The target was TsaE, a tRNA threonylcarbamoyladenosine biosynthesis protein from Oceanithermus: MIRLHDEDATARLARALARRLPPGAVVLLSGPMGAGKTTLVRHLAQALGFRGRVTSPTYTLMHTYPTPAGTLLHVDVYRLPDPRSLWDLGLEDAMAGARLTLIEWGRPQDFEADVLVELEPDGEARRARLEALRPELEPLLAEIAREAGPDGAPD

The starting design was a minibinder of 94 residues: SNEGTAEEFQAFADFVRAEVEANEGVDTPRTRELRKLFLLFEMALKQLRENIAALKEAKEEGSPVYIELARQNIALKISILSRAYKMLVPVLNQ

Backbone model:
């Protein structure tokens, strides 16, 4: 569990994820509306070097951000009755070309993903939990949590 | 042109919408598939139009970052629409 007491803490988590996750990693983002999923996407795009304004389309199928580090693929399945339909619409090809794929509202039963990031509101702050969906990634997530953690602790 | 391509997809969307509306309240495997695919098609088409407008604005401003952003997302939405079109045709012909 990582405390995200402000937006700088979310930015640190995004930088750790961008630095440590292998190319082609697929990350599921879960949490209630307003829990910070879109904010994390913005900071991940920025961490990969995207310099433009990030507008994450809520209710979109797929959206890309070209970055110097590679393409960030953003998927939002909130309005989809069957998110597996995206596979027939070219999701596999898009993921194969992406440096990193982020799926908002994605569930592990619907996608072959590497990491689940669960975001929860915590008063004026947020909490994040990182779960390895592939057991071999547990040490990597522990490194990410350490990199994101202590500098963001409140005094 | 991107605008011409969007107009062709819009004409197809209008045709599919008429079929969806003609089957409102009908719940069969065909009508469920039709509504599911049409929702995806409409979402992608709306975003294609937004990306085309964004490209025009980015070119007028001379903003290379936003030009590339819009171009990538136009190509992605056209690919999605083309795949959804191919899936919709057999359902319409049932």
């Amino acid at each position: 569990m990582i405390r995200l007491h402000d937006e700088d803490a979310t930015a640190r988590l995004a930088r750790a994820l961008a630095r440590r996750l292998p190319p082609g990693a697929v990350v599921l983002l879960s949490g209630p509306m307003g829990a910070g999923k879109t904010t994390l996407v913005r900071h991940l795009a920025q961490a990969l070097g995207f310099r433009g304004r990030v507008t994450s389309p809520t209710y979109t199928l797929m959206h890309t951000y070209p970055t110097p580090a590679g393409t960030l693929l953003h998927v939002d399945v909130y309005r989809l009755p069957d998110p597996r339909s995206l596979w027939d619409l070219g999701l596999e090809d898009a993921m194969a070309g992406a440096r990193l794929t982020l799926i908002e509202w994605g569930r592990p039963q619907d996608f072959e993903a590497d990491v689940l990031v669960e975001l929860e509101p915590d008063g004026e702050a947020r909490r994040a939990r990182l779960e390895a969906l592939r057991p071999e990634l547990e040490p990597l997530l522990a490194e990410i949590a350490r990199e994101a953690g202590p500098d963001g602790a409140p005094d | 042109s991107n605008e011409g391509t969007a107009e062709e997809f819009q004409a197809f969307a209008d045709f599919v919408r008429a079929e969806v509306e003609a089957n409102e309240g009908v719940d069969t495997p065909r009508t469920r598939e039709l509504r599911k695919l049409f929702l995806l098609f409409e979402m992608a088409l709306k975003q294609l139009r937004e990306n085309i407008a964004a490209l025009k604005e980015a070119k007028e401003e001379g903003s290379p970052v936003y030009i590339e952003l819009a171009r990538q997302n136009i190509a992605l939405k056209i690919s999605i629409l083309s795949r959804a079109y191919k899936m919709l045709v057999p359902v319409l012909n049932q």

The binder met the target with its second and third helices. Helix 2 lay against target residues Y59, T60, L80, P81, D82 and L89. Helix 3 ran from the target's F50 loop, across the strand carrying M62 to P66, to a helix bearing D88, L89 and D93.

All structures and effects of swaps were inferred from computer predictions, not measured. Each step began from the best design so far, called the parent.

## Step 1: Positions 66 and 69

Computationally, the binder carrying Y to D at position 66 and L to A at position 69 bound more favorably than the parent. Like the tyrosine, D66 touched target G52 and hydrogen-bonded to the backbone of target R53. A69 stayed against target F50 but traded target Y65 for P66. Binder E57 gained a salt bridge to target R53, and binder V65 reached target G52. Smaller side chains may have let this end settle closer, though neither swap was tested alone. Both were carried forward.

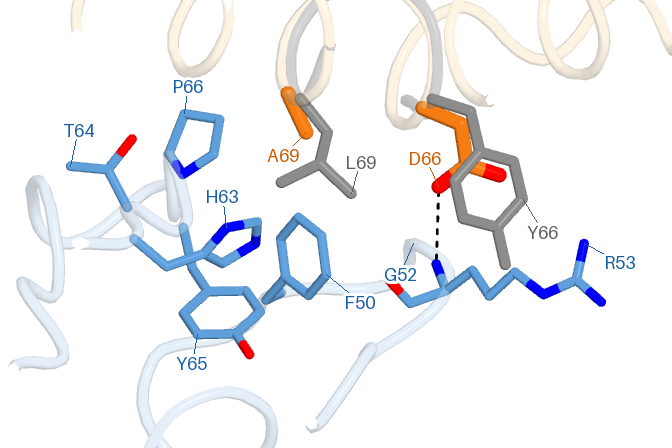
Y to D at position 66 and L to A at position 69, with old side chains gray, new ones orange, and target residues, including F50, R53 and P66, blue. These views use one predicted model apiece and draw its polar contacts as dashes; the text counts only contacts that most of the models share.

## Step 2: Position 80

With I to A at position 80, the predicted interface was worse than the parent's. The isoleucine had rested against target L61, M62 and L89, whereas alanine only grazed the last two. The swap probably left a hydrophobic patch underfilled, and I80 was retained.

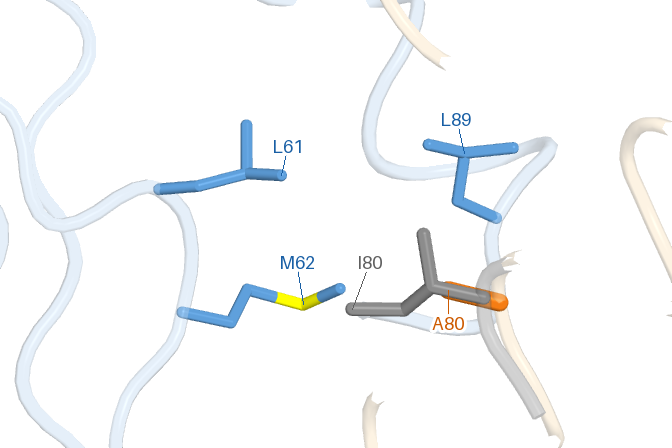
I to A at position 80, beside target L61, M62 and L89.

## Step 3: Position 47

When the binder took on Q to A at position 47, the result was a large improvement in predicted binding. Glutamine had hydrogen-bonded to the backbone of target Y59. Alanine packed against that residue instead, and binder K46 joined it, while binder Q72 lost its hydrogen bond to target T64. A close fit against the tyrosine was apparently worth more than the lost bonds. This design became the parent.

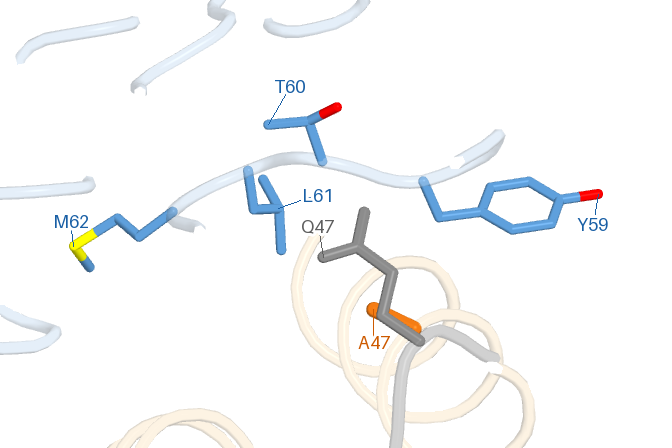
Q to A at position 47, beside target Y59 through M62.

## Step 4: Position 46

Swapping K to A at position 46 left modelled binding essentially as it was. Alanine still touched target Y59, and binder M43 gained a contact there. The lysine's length and charge seemed dispensable, but the swap was not adopted.

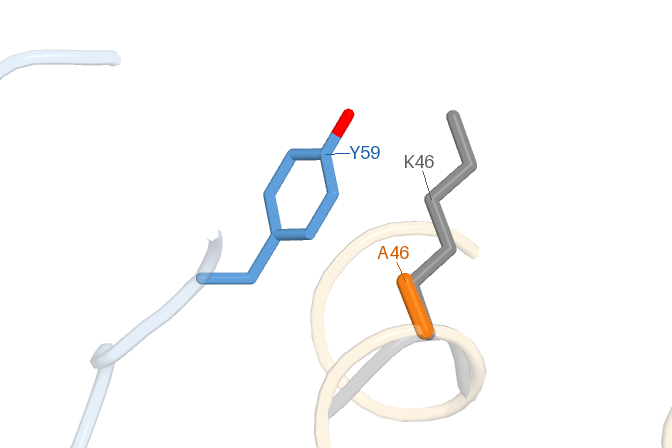
K to A at position 46, next to target Y59.

## Step 5: Position 83

The binder carrying R to P at position 83 was computed to bind far less favorably than the parent. Arginine had lain against target L89 and G90 and formed a salt bridge with D93. Proline kept only the L89 contact, and binder M87 lost target D88, although binder E50 gained a hydrogen bond to the backbone of target Y59. Lacking a backbone amide hydrogen, proline may also have disturbed helix 3. The swap was discarded.

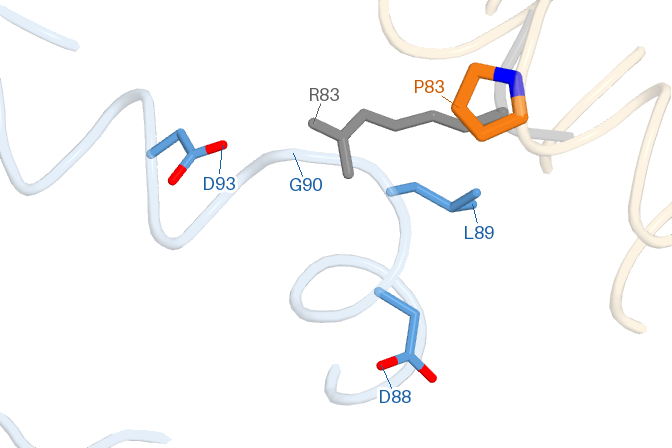
R to P at position 83, with target D88, L89, G90 and D93.

## Step 6: Positions 39 and 50

With L to H at position 39 and E to K at position 50, the predicted interface was far worse than the parent's. H39 exchanged packing on target P81 for a hydrogen bond to the backbone of target R79. Binder E50 had hydrogen-bonded to target T58, backbone included, and nestled against T58 and Y59; lysine only brushed target S56 and T58. Lysine cannot accept hydrogen bonds as glutamate does, a plausible cause that the paired swaps could not isolate. Neither was kept.

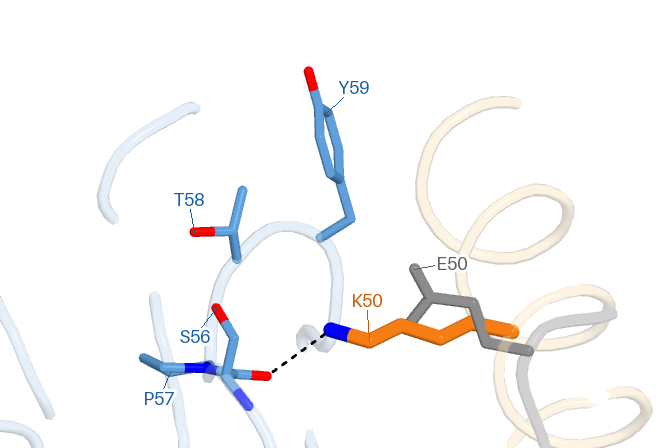
E to K at position 50, along target S56 through Y59.

## Step 7: Positions 57 and 83

Giving the binder E to W at position 57 and R to K at position 83 produced little change in expected binding. W57 lay against target R53 in place of a salt bridge. K83 preserved the contacts with target L89 and G90 but lost the bridge to D93. Neither bridge appeared essential, although opposing effects could have cancelled. The parent stood.

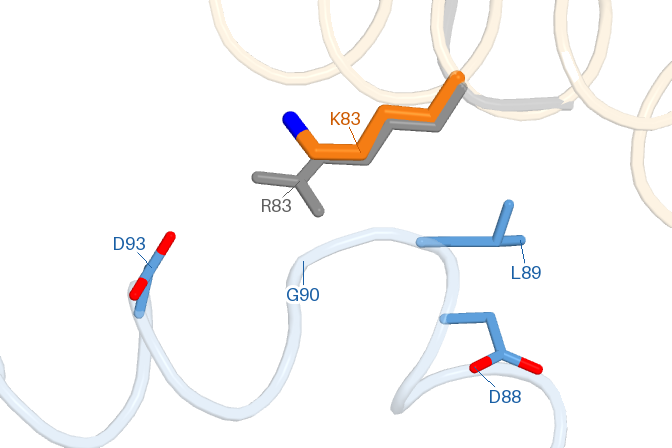
R to K at position 83, near target L89, G90 and D93.

## Step 8: Position 46

In effect, K to E at position 46 left predicted binding where it was. Glutamate touched target Y59 just as lysine had, suggesting that this contact was indifferent to the sign of the charge. K46 remained.

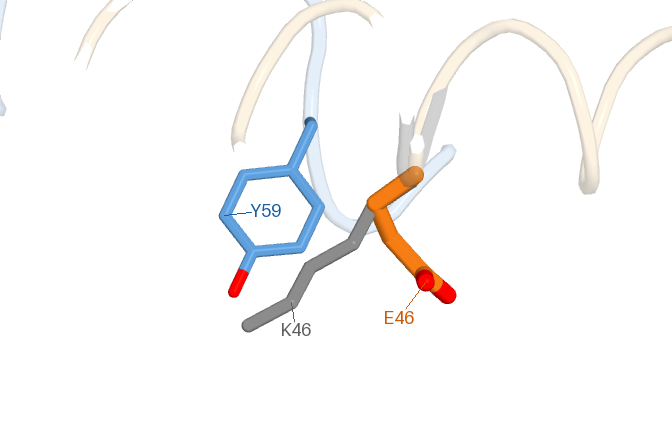
K to E at position 46, beside target Y59.

## Step 9: Position 47

Computationally, the binder carrying A to T at position 47 bound less well than the parent. Both residues packed against target Y59, so the contacts alone did not explain the loss. Since alanine outperformed both threonine and glutamine, the space probably suited a very small side chain. A47 stayed.

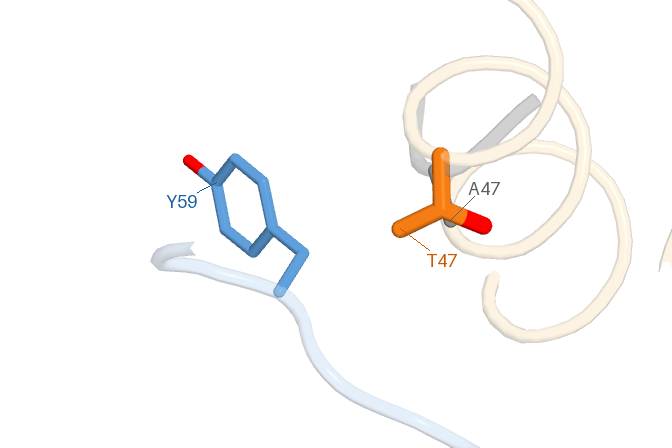
A to T at position 47, beside target Y59.

## Step 10: Position 51

For N to K at position 51, the modelled interface was much poorer than the parent's. Asparagine had scarcely reached target H63, whereas lysine lay against it. The added contact may have crowded the interface or partly buried an unpaired charge. The swap was dropped.

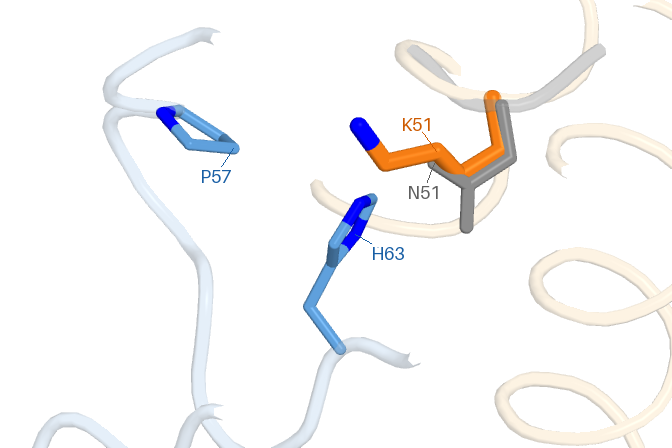
N to K at position 51, with target P57 and H63.

## Step 11: Position 39

When the binder took on L to Y at position 39, predicted binding hardly changed. Tyrosine kept the contact with target P81 and added a hydrogen bond to the backbone of target R79. Binder E50 gained one to the backbone of target Y59, but binder L40 lost touch with target L80. Gains and losses may have balanced, and L39 was retained.

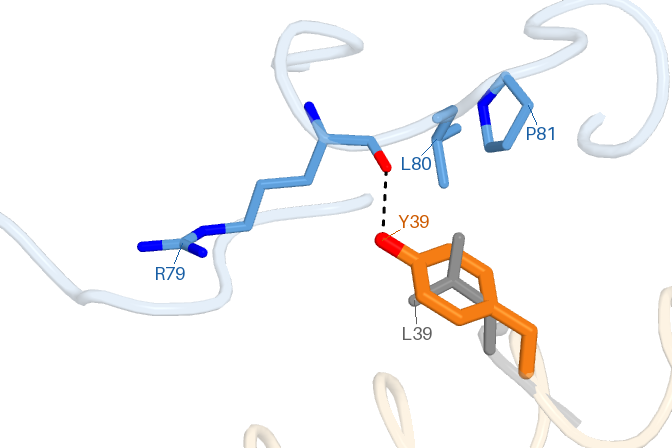
L to Y at position 39, with target R79, L80 and P81.

## Step 12: Positions 40 and 76

Together, L to E at position 40 and L to K at position 76 sharply reduced predicted binding. In the parent, L40 had covered target L80 and L89, and L76 had covered target M62. The variant could not be placed reliably on the target, so its contacts were unknown. Burying charges against these nonpolar residues was probably costly, but the share of each swap was unresolved. Both were discarded.

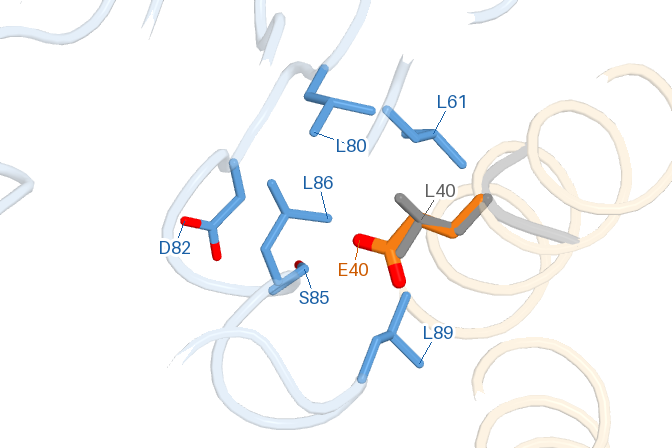
L to E at position 40, with the variant overlaid on the parent's pose near target L80, S85 and L89.

## Step 13: Position 77

The binder carrying K to M at position 77 was predicted to bind less favorably than the parent. Lysine had hydrogen-bonded to the backbone of target M62, while methionine merely packed against that residue. Binder N73 also lost its hydrogen bond to target H63. Nonpolar contact seemed a poor substitute for polar bonds along this strand, and K77 stayed.

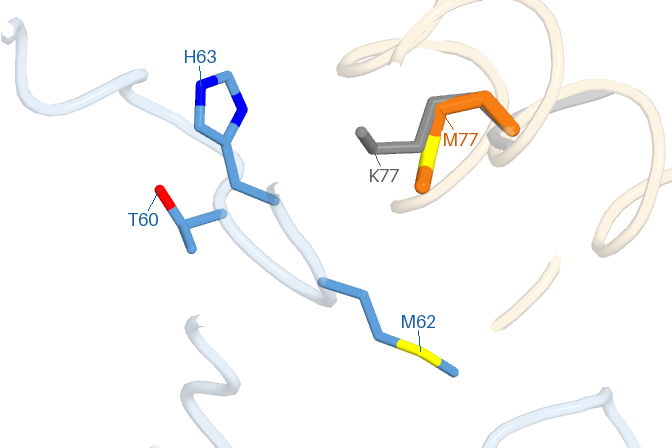
K to M at position 77, with target T60, M62 and H63.

## Step 14: Positions 61 and 83

With E to L at position 61 and R to V at position 83, the computed interface was far worse than the parent's. Binder E61 had formed a salt bridge with target R53, which leucine hardly reached. V83 held target L89 but lost G90 and D93. Like proline, valine may have been too short to span this patch, though the swap at 61 could also have contributed. The parent was unchanged.

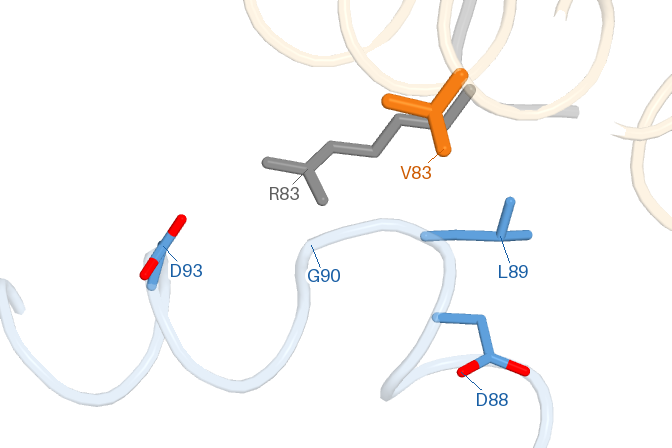
R to V at position 83, near target L89, G90 and D93.

## Step 15: Position 84

Introducing A to E at position 84 resulted in a large loss of expected binding. Alanine had only skimmed target L89, while glutamate pressed against it. This probably forced a carboxylate to shed water beside a hydrophobic side chain. A84 was retained.

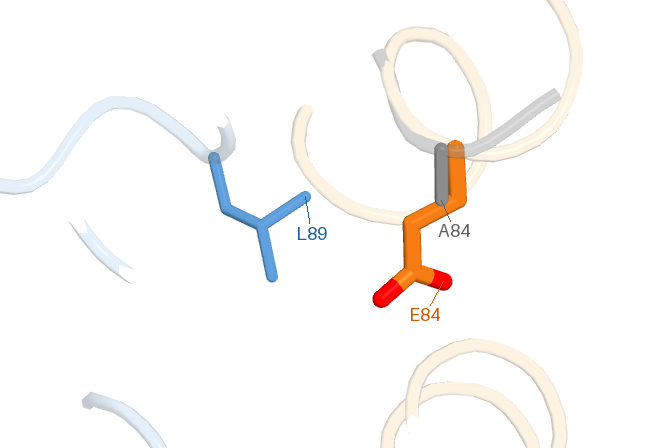
A to E at position 84, beside target L89.

## Step 16: Position 72

What Q to M at position 72 did was boost predicted binding. Both side chains lay against target P66, so no new contact explained the gain. Glutamine had already lost its hydrogen bond to target T64 in step 3, and nonpolar methionine plausibly suited the proline ring better. This design became the parent.

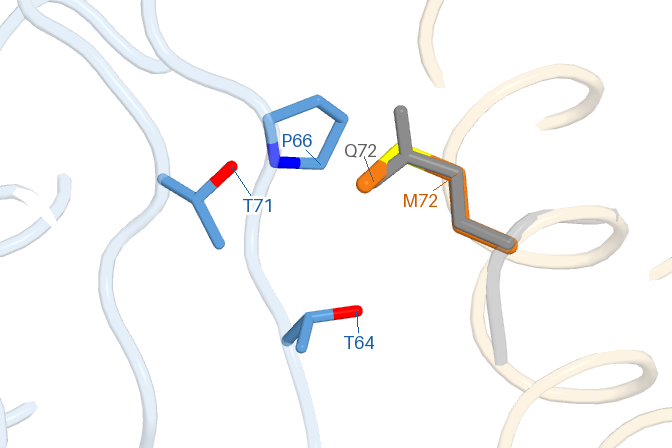
Q to M at position 72, with target T64, P66 and T71.

## Step 17: Position 46

Computationally, the binder carrying K to A at position 46 bound comparably to the new parent. As in step 4, alanine maintained the contact with target Y59 and binder M43 gained one, again suggesting that the lysine added little. The swap was not adopted.

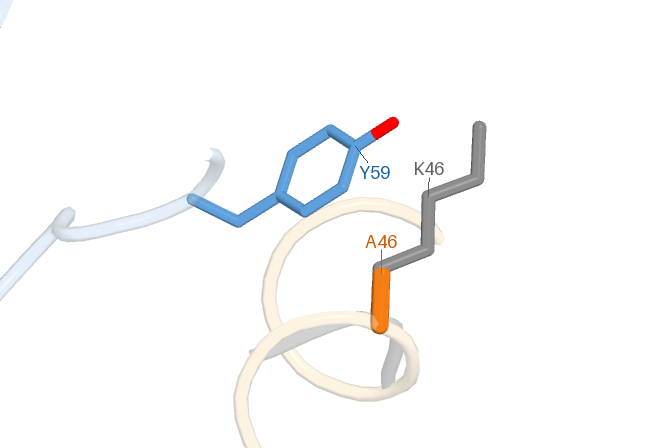
K to A at position 46, next to target Y59.

## The resulting design

The best design came from step 16 and was predicted to bind far better than the start. It carried Q to A at position 47, Y to D at position 66, L to A at position 69 and Q to M at position 72.

Its sequence was: SNEGTAEEFQAFADFVRAEVEANEGVDTPRTRELRKLFLLFEMALKALRENIAALKEAKEEGSPVDIEAARMNIALKISILSRAYKMLVPVLNQ

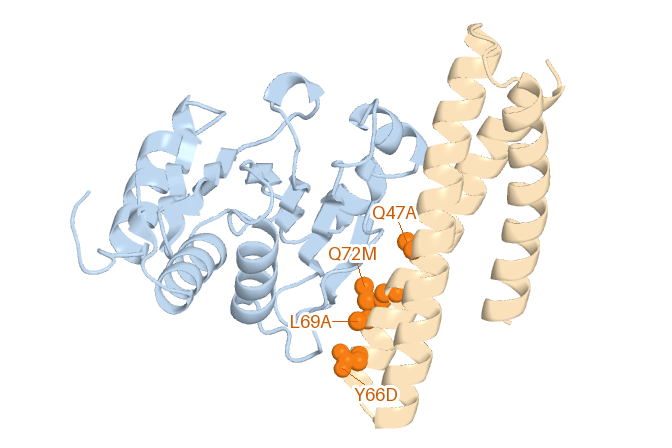
The final complex, with the target pale blue, the binder pale orange, and side chains that differ from the start as orange spheres.

The predictions favored a hydrophobic center, with binder L40, L76 and I80 covering target M62, L80 and L89. Around it, they favored alanine at binder position 47 against target Y59, methionine at 72 against target P66, and the smaller pair of D66 and A69 near target F50 and G52.

Polar side chains were favored where the target offered hydrogen bonds: binder K77 along the strand, beside the untested N73, and probably binder E50 at target T58. Binder position 83 appeared to need a long side chain, arginine or lysine, that reached both target L89 and G90. Position 46 tolerated alanine or either charge, and position 39 accepted tyrosine.

The predictions disfavored shrinking binder position 80, enlarging 47, and placing methionine at 77 or proline at 83. They weighed heavily against lysine at 51, glutamate at 84, and charges introduced together at 40 and 76.